# Fitting a nanobody to the helical face of a stress protein

A phenylalanine was the only aromatic residue at the site, a helical surface otherwise made of alanines, glutamines, a cysteine and a few nonpolar side chains. The target was a stress protein from Enterobacterales, possibly just one domain of it, and the binder was a nanobody.

Target sequence: MIRHILFITPADDASADQIKAVRAAFLCIPQQVEGVVSVEWGVNDSPEGKNAGYTHCVLMTFADEAARQRYLPHPAHDALKFIFRPVLREIIVLDFTLAPEDAAAVTLPGG

Starting nanobody: DVQLVESGGGLVQPGGSLRLSCAASESISSTVFMAWYRQGPGEQRELVAVILSGGFATYADSVKGRFTISRDNAKNMVYLLMSNLRPEDTAVYYCNRLLPTPWGQGTQVTVSS

Here is the predicted structure of the unmutated complex.
Amino acid sequence: MIRHILFITPADDASADQIKAVRAAFLCIPQQVEGVVSVEWGVNDSPEGKNAGYTHCVLMTFADEAARQRYLPHPAHDALKFIFRPVLREIIVLDFTLAPEDAAAVTLPGG
Amino acid sequence: DVQLVESGGGLVQPGGSLRLSCAASESISSTVFMAWYRQGPGEQRELVAVILSGGFATYADSVKGRFTISRDNAKNMVYLLMSNLRPEDTAVYYCNRLLPTPWGQGTQVTVSS
């Protein structure tokens, strides 16, 4: 499992419709690219005020390295960038490969 | 698979206009993206325009202001209106829905004086 994490600030003049288009583009990726397990879209609602000006987050999960290598040059990724570029002011991207020893979790009752 | 058939290409003089059509074999109303690509002689296929189901459209810088993409979901049609055509617009034009969909044969646009 590989996490692909984007922090995003839209351009000041980005319309609500443009932002909806970017969201739709991201959320369609799992149907378009084999091995993209999930895409999640969020608007920052942290009360801590430590978002450094970033307002949106996209969390994408790849099944493995082959899926990431398929995604990067994929026409669907090119189309996403094509839609996103005029809406984007700032972006940070961070990827990491999940290792079992780097995770801690609890199982919630009533699962 | 959805089949996409391109038409409307032809020979046109510089400064001229053409309207390309893309007919889909199935409903496109639930298809989020429709796009036009082009491939010039000896070049890789490149993205020209994208339109979303909600009508938002965006364009390659090389065609912005000259080309207009539109879609008619009721007729299962996608269009590319090309205006002020230039010789560098000469290419085979393809439509695609950005899903694993086979490429059609395309429609040839030739801009020549």

All structures and binding outcomes here were computed, not measured. Numbering runs sequentially along each chain rather than by an antibody scheme. Each mutant was compared with the parent sequence, meaning the best design up to that point. The starting nanobody could not be placed reliably on the target.

## Y59→Q

The model suggested that Y59→Q, in CDR2, left binding about unchanged. Trading the aromatic ring for an amide did not settle the pose, and the parent sequence stayed.

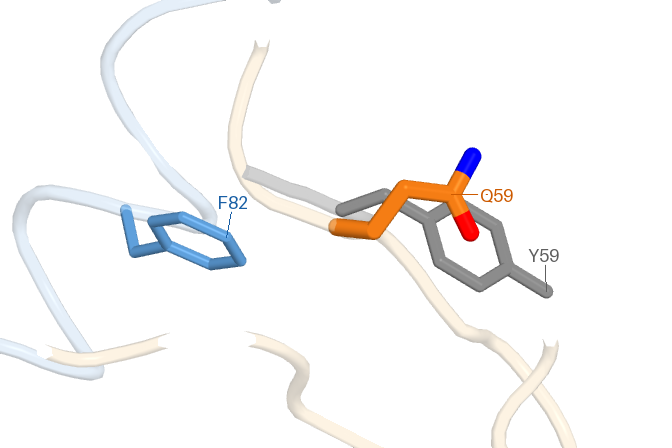
Y59→Q with target F82, showing the old side chain in gray, the new one in orange and the target in blue. Dashes in these pictures mark polar contacts in a single prediction; only those that persist from model to model count as bonds in the text.

## L98→F

With L98→F in CDR3, predicted affinity held roughly level. The new ring rested on target A79, but that nonpolar contact brought no clear advantage, and the substitution was not kept.

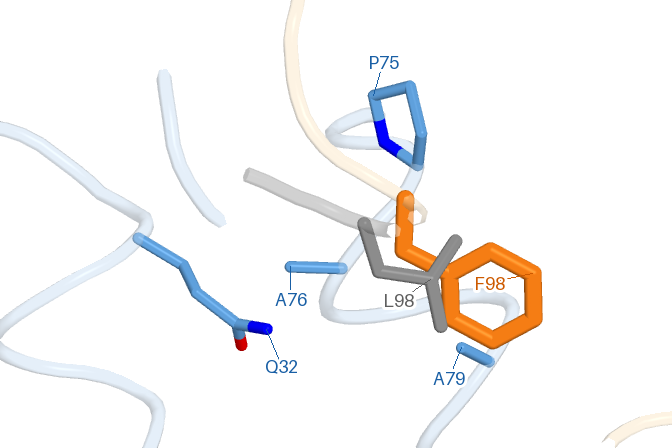
L98→F with target Q32, P75, A76 and A79.

## T58→L

After T58→L in CDR2, the binder was predicted to hold on more loosely. Leucine added hydrophobic bulk, yet the pose remained uncertain.

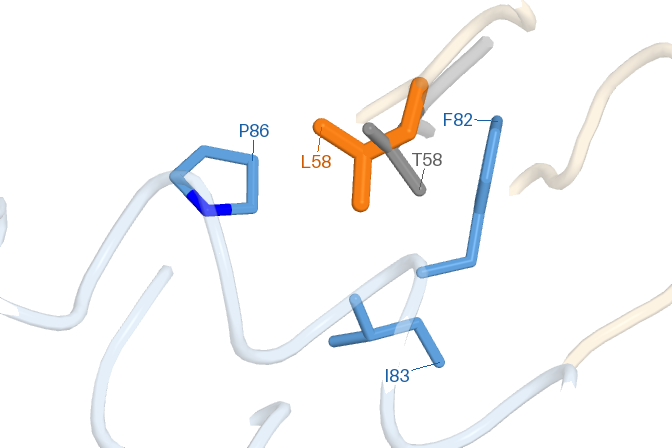
T58→L with target F82, I83 and P86.

## L52→S and L98→Q

Modeling indicated that L52→S in CDR2, together with L98→Q, weakened binding. Both replaced leucine with a polar side chain, but without a dependable pose neither could be singled out.

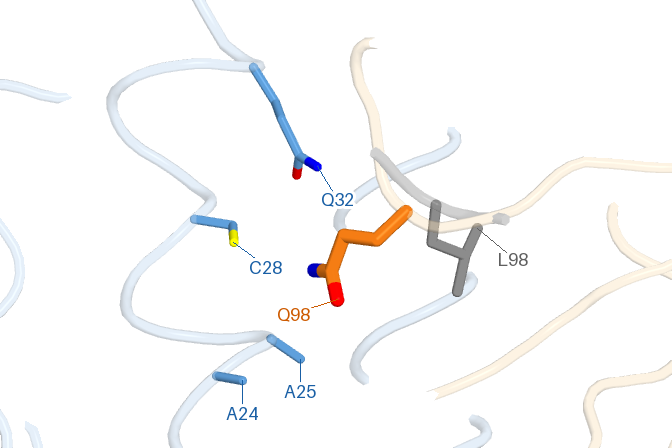
L98→Q with target A24, A25, C28 and Q32, the old binder overlaid on the new pose.

## F33→R

For F33→R in CDR1, computed affinity fell. No trustworthy pose emerged, though a charged group plausibly suited this largely nonpolar surface less well than a phenyl ring.

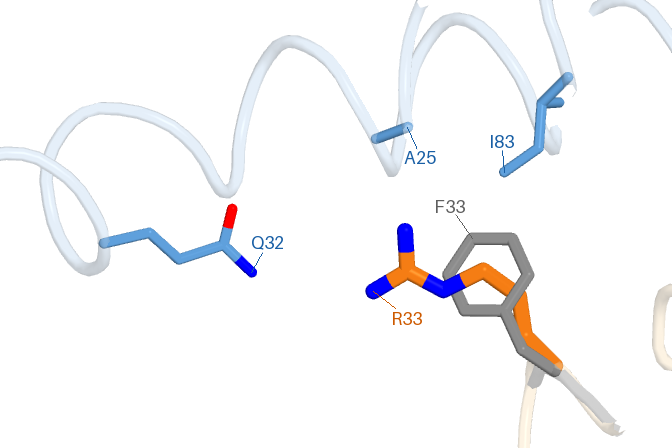
F33→R with target A25, Q32 and I83, the old binder overlaid on the new pose.

## T58→Y

With T58→Y, the expected grip was looser than that of the parent sequence. Like leucine, tyrosine enlarged the side chain without fixing the binder's position.

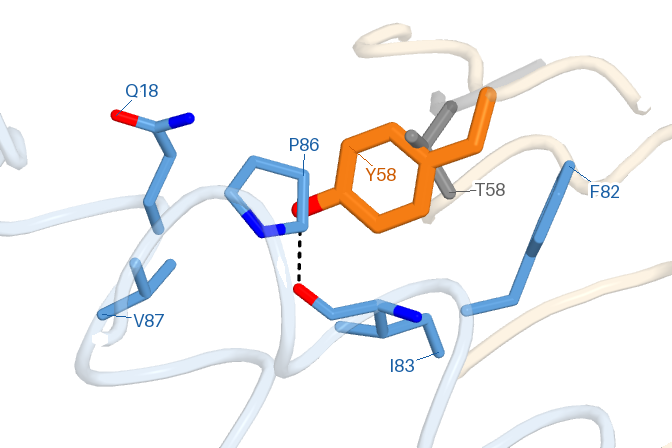
T58→Y with target Q18, F82, I83, P86 and V87.

## F33→K

The model suggested that F33→K weakened binding. Placement was still unresolved, but the result echoed arginine, hinting that a long, positive side chain was unwelcome here.

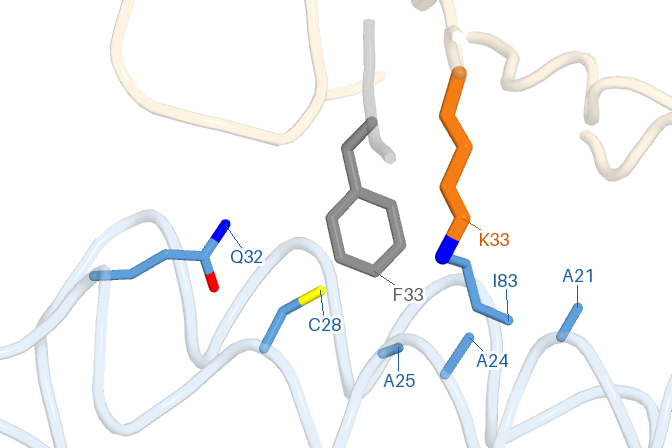
F33→K with target A21, A24, A25, C28, Q32 and I83.

## Y59→F and L99→I

Under Y59→F and the CDR3 substitution L99→I, predicted affinity was essentially retained. Binder F59 grazed target F82, and binder I99 lay against target Q32. These conservative changes offered no clear gain and were not carried forward.

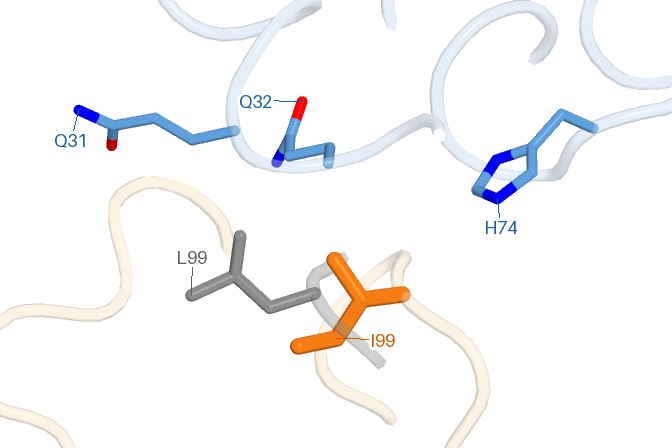
L99→I with target Q31, Q32 and H74.

## F33→Y and F56→M

After F33→Y and the CDR2 substitution F56→M, the modeled hold was weaker. One ring gained a hydroxyl and the other became a flexible chain, but no reliable contacts showed which mattered.

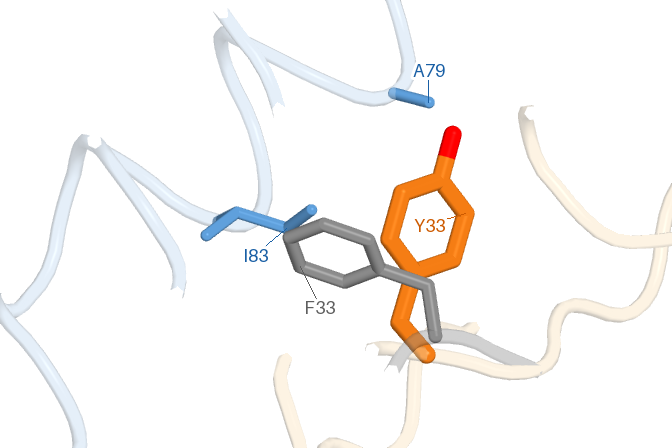
F33→Y with target A79 and I83, the old binder overlaid on the new pose.

## T58→V

Modeling indicated that T58→V tightened binding greatly. The nanobody now took a defined pose, with its V58 against target F82 and I83. Valine has nearly the shape of threonine, with a methyl in place of the hydroxyl, so it probably removed a polar group from an oily contact without adding the bulk of leucine or tyrosine. This mutant became the parent sequence.

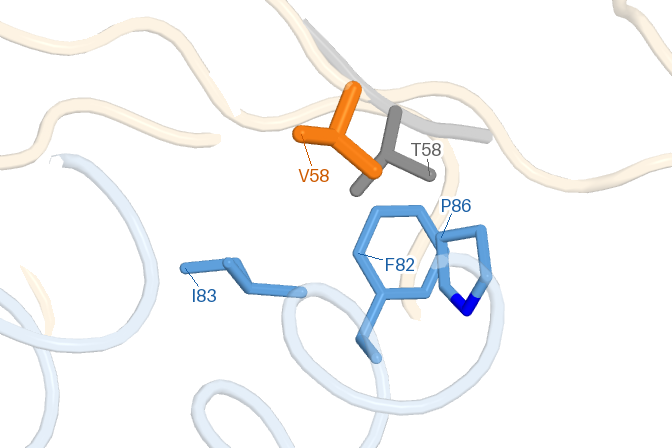
T58→V with target F82, I83 and P86.

## L52→T and L98→D

For L52→T with L98→D, computed affinity declined. Binder T52 kept leucine's contact with target A21 and added I83. Binder position 98 left target A79 for C28 and made a backbone hydrogen bond to Q32.

Elsewhere, binder V32 met target A24, and binder Y37 touched target P75 and hydrogen-bonded to its backbone. However, binder F56 lost target D17 and A21, and binder V58 lost target I83. The new contacts apparently did not repay the disturbed CDR2 packing.

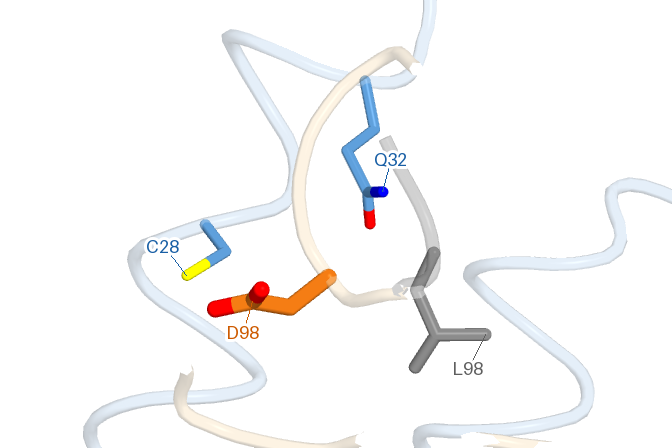
L98→D with target C28 and Q32, the old binder overlaid on the new pose.

## F56→W

After F56→W, the binder was predicted to hold on far more loosely. The phenylalanine had lain against target D17, Q18 and A21, whereas with tryptophan the pose became unreliable. The larger ring may not have fitted among its existing neighbors.

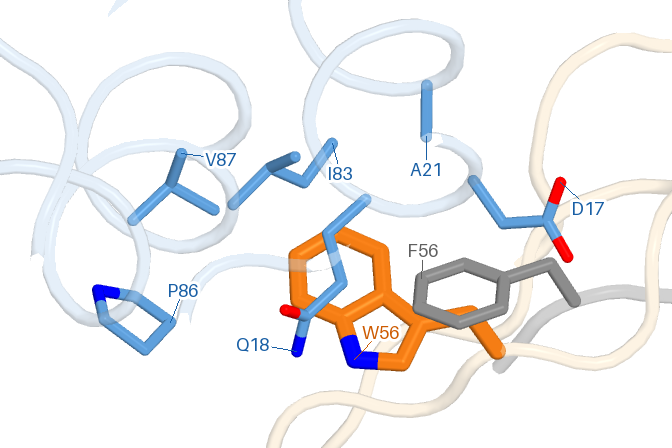
F56→W with target D17, Q18, A21, I83, P86 and V87.

## V58→I and L98→T

The model suggested that V58→I with L98→T weakened binding sharply. Binder V58 had contacted target F82 and I83, and binder L98 target A79, but the mutant had no settled pose. Extra bulk at 58, polarity at 98, or both could have been responsible.

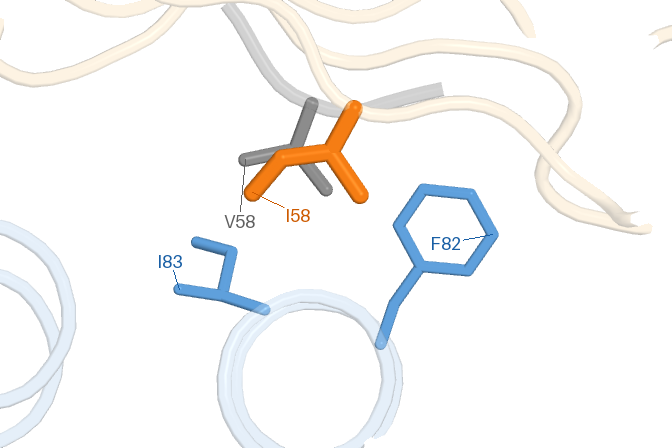
V58→I with target F82 and I83.

## F56→R

With F56→R, predicted affinity dropped. Arginine still touched target A21, but gave up D17 and Q18 and lay against target K20. Bringing these positive charges together probably added repulsion to the loss of the ring.

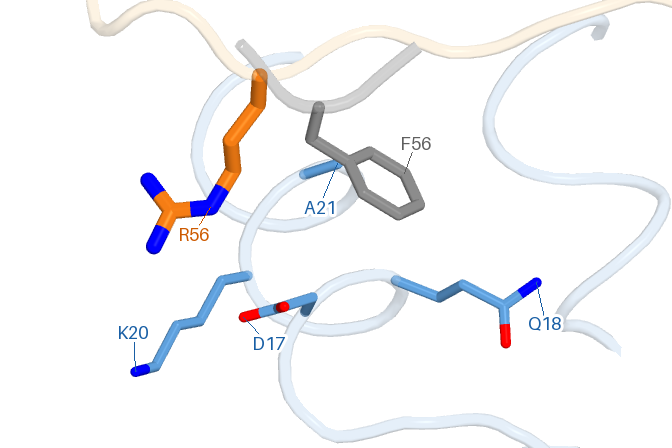
F56→R with target D17, Q18, K20 and A21.

## F56→Q

After F56→Q, the expected hold was looser. Glutamine only brushed target D17, K20 and A21, where phenylalanine had packed against D17, Q18 and A21. Since a neutral replacement also lost ground, the ring's broad surface seemed to matter in itself.

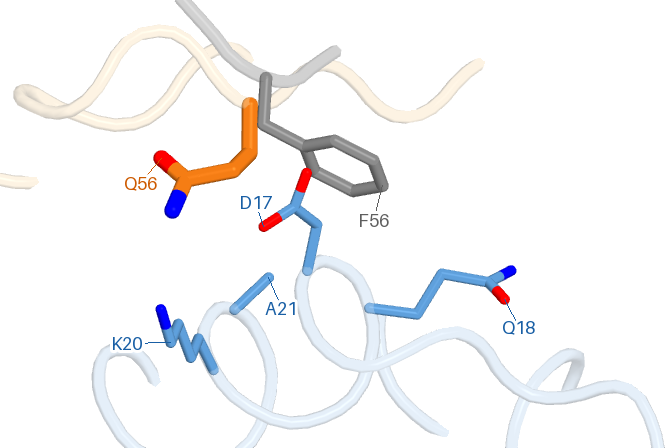
F56→Q with target D17, Q18, K20 and A21.

## F33→K and L98→V

Modeling indicated that F33→K with L98→V loosened binding greatly. In the parent sequence, binder F33 covered target A24, A25, C28 and I83, while binder L98 met target A79. The mutant could not be placed with confidence. That nonpolar patch offered a likely reason for lysine's earlier showing, although valine's share here was unknown.

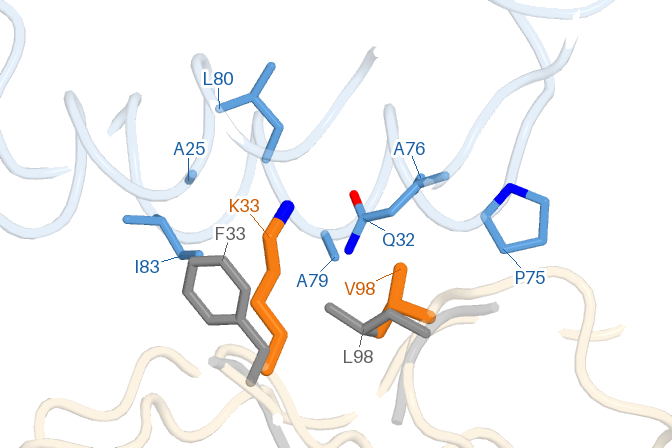
F33→K and L98→V with target A25, Q32, P75, A76, A79, L80 and I83.

## L52→A and F56→W

For L52→A with F56→W, computed affinity improved. Binder A52 barely reached target A21, which leucine had packed against. Binder W56 kept target Q18 and A21, left D17, and extended to I83, P86 and V87. Meanwhile, binder F33 gained target A21, binder V58 exchanged target I83 for P86, and binder V32 lost target C28.

Tryptophan alone had fared much worse, so shrinking residue 52 plausibly made room for a ring that could bridge the helices. Alanine was never tested alone. The pair was carried into the parent sequence.

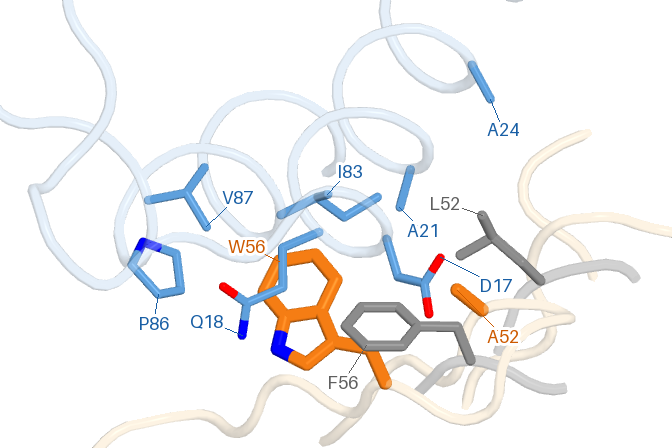
F56→W and L52→A with target D17, Q18, A21, A24, I83, P86 and V87.

## V32→P and S53→E

After V32→P in CDR1 and S53→E in CDR2, the binder was predicted to hold on more tightly. Binder V32 had only skimmed target A24, whereas proline packed against target C28. Neither serine nor glutamate at 53 made a lasting target contact. Binder P100 gained target Q31 and Q32, while binder V58 lost target P86. Proline may have stiffened CDR1 usefully, but the credit could not be divided, and both substitutions were kept.

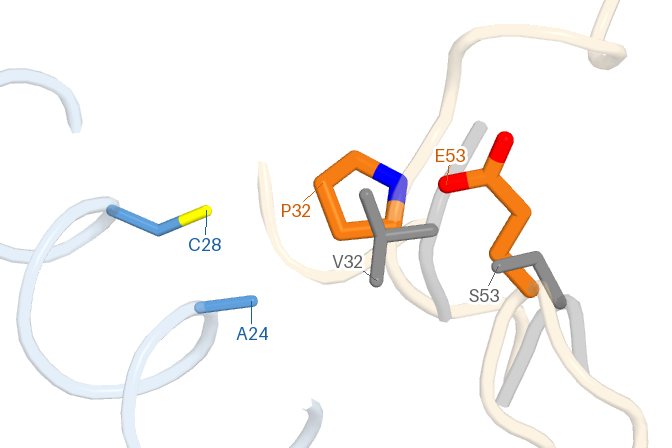
V32→P and S53→E with target A24 and C28.

## The final design

The best design carried V32→P, L52→A, S53→E, F56→W and T58→V. It had a confidently modeled interface and was predicted to bind far better than the starting nanobody.

Final sequence: DVQLVESGGGLVQPGGSLRLSCAASESISSTPFMAWYRQGPGEQRELVAVIAEGGWAVYADSVKGRFTISRDNAKNMVYLLMSNLRPEDTAVYYCNRLLPTPWGQGTQVTVSS

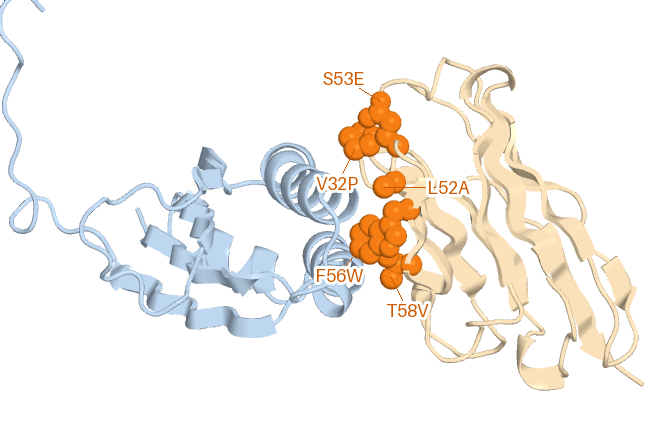
The whole final complex, with the target pale blue, the binder pale orange and side chains that differ from the start as orange spheres.

## What this target wanted from a binder

The predictions favored a mostly nonpolar face with carefully matched side-chain sizes. Target F82 was surrounded by the binder's V50, V58 and framework residues L47 and A60. At 58 the preference was for small, hydrophobic valine.

The models also favored aromatic rings at binder 33 and 56. F33 covered target A21, A24, A25 and I83, while W56 spanned target Q18, A21, I83, P86 and V87, helping only when accompanied by alanine at 52. Binder P32, L99 and P100 together covered target C28, Q31 and Q32. Binder L98 rested on target A79 and made a backbone hydrogen bond to target Q32.

The predictions argued against positive charge at binder 33 or 56, glutamine at 56, bulk at 58, and W56 alongside L52. Every mutant with a smaller or polar residue at 98 also lost ground, though always with another substitution present, so keeping a large hydrophobic side chain there was the cautious choice.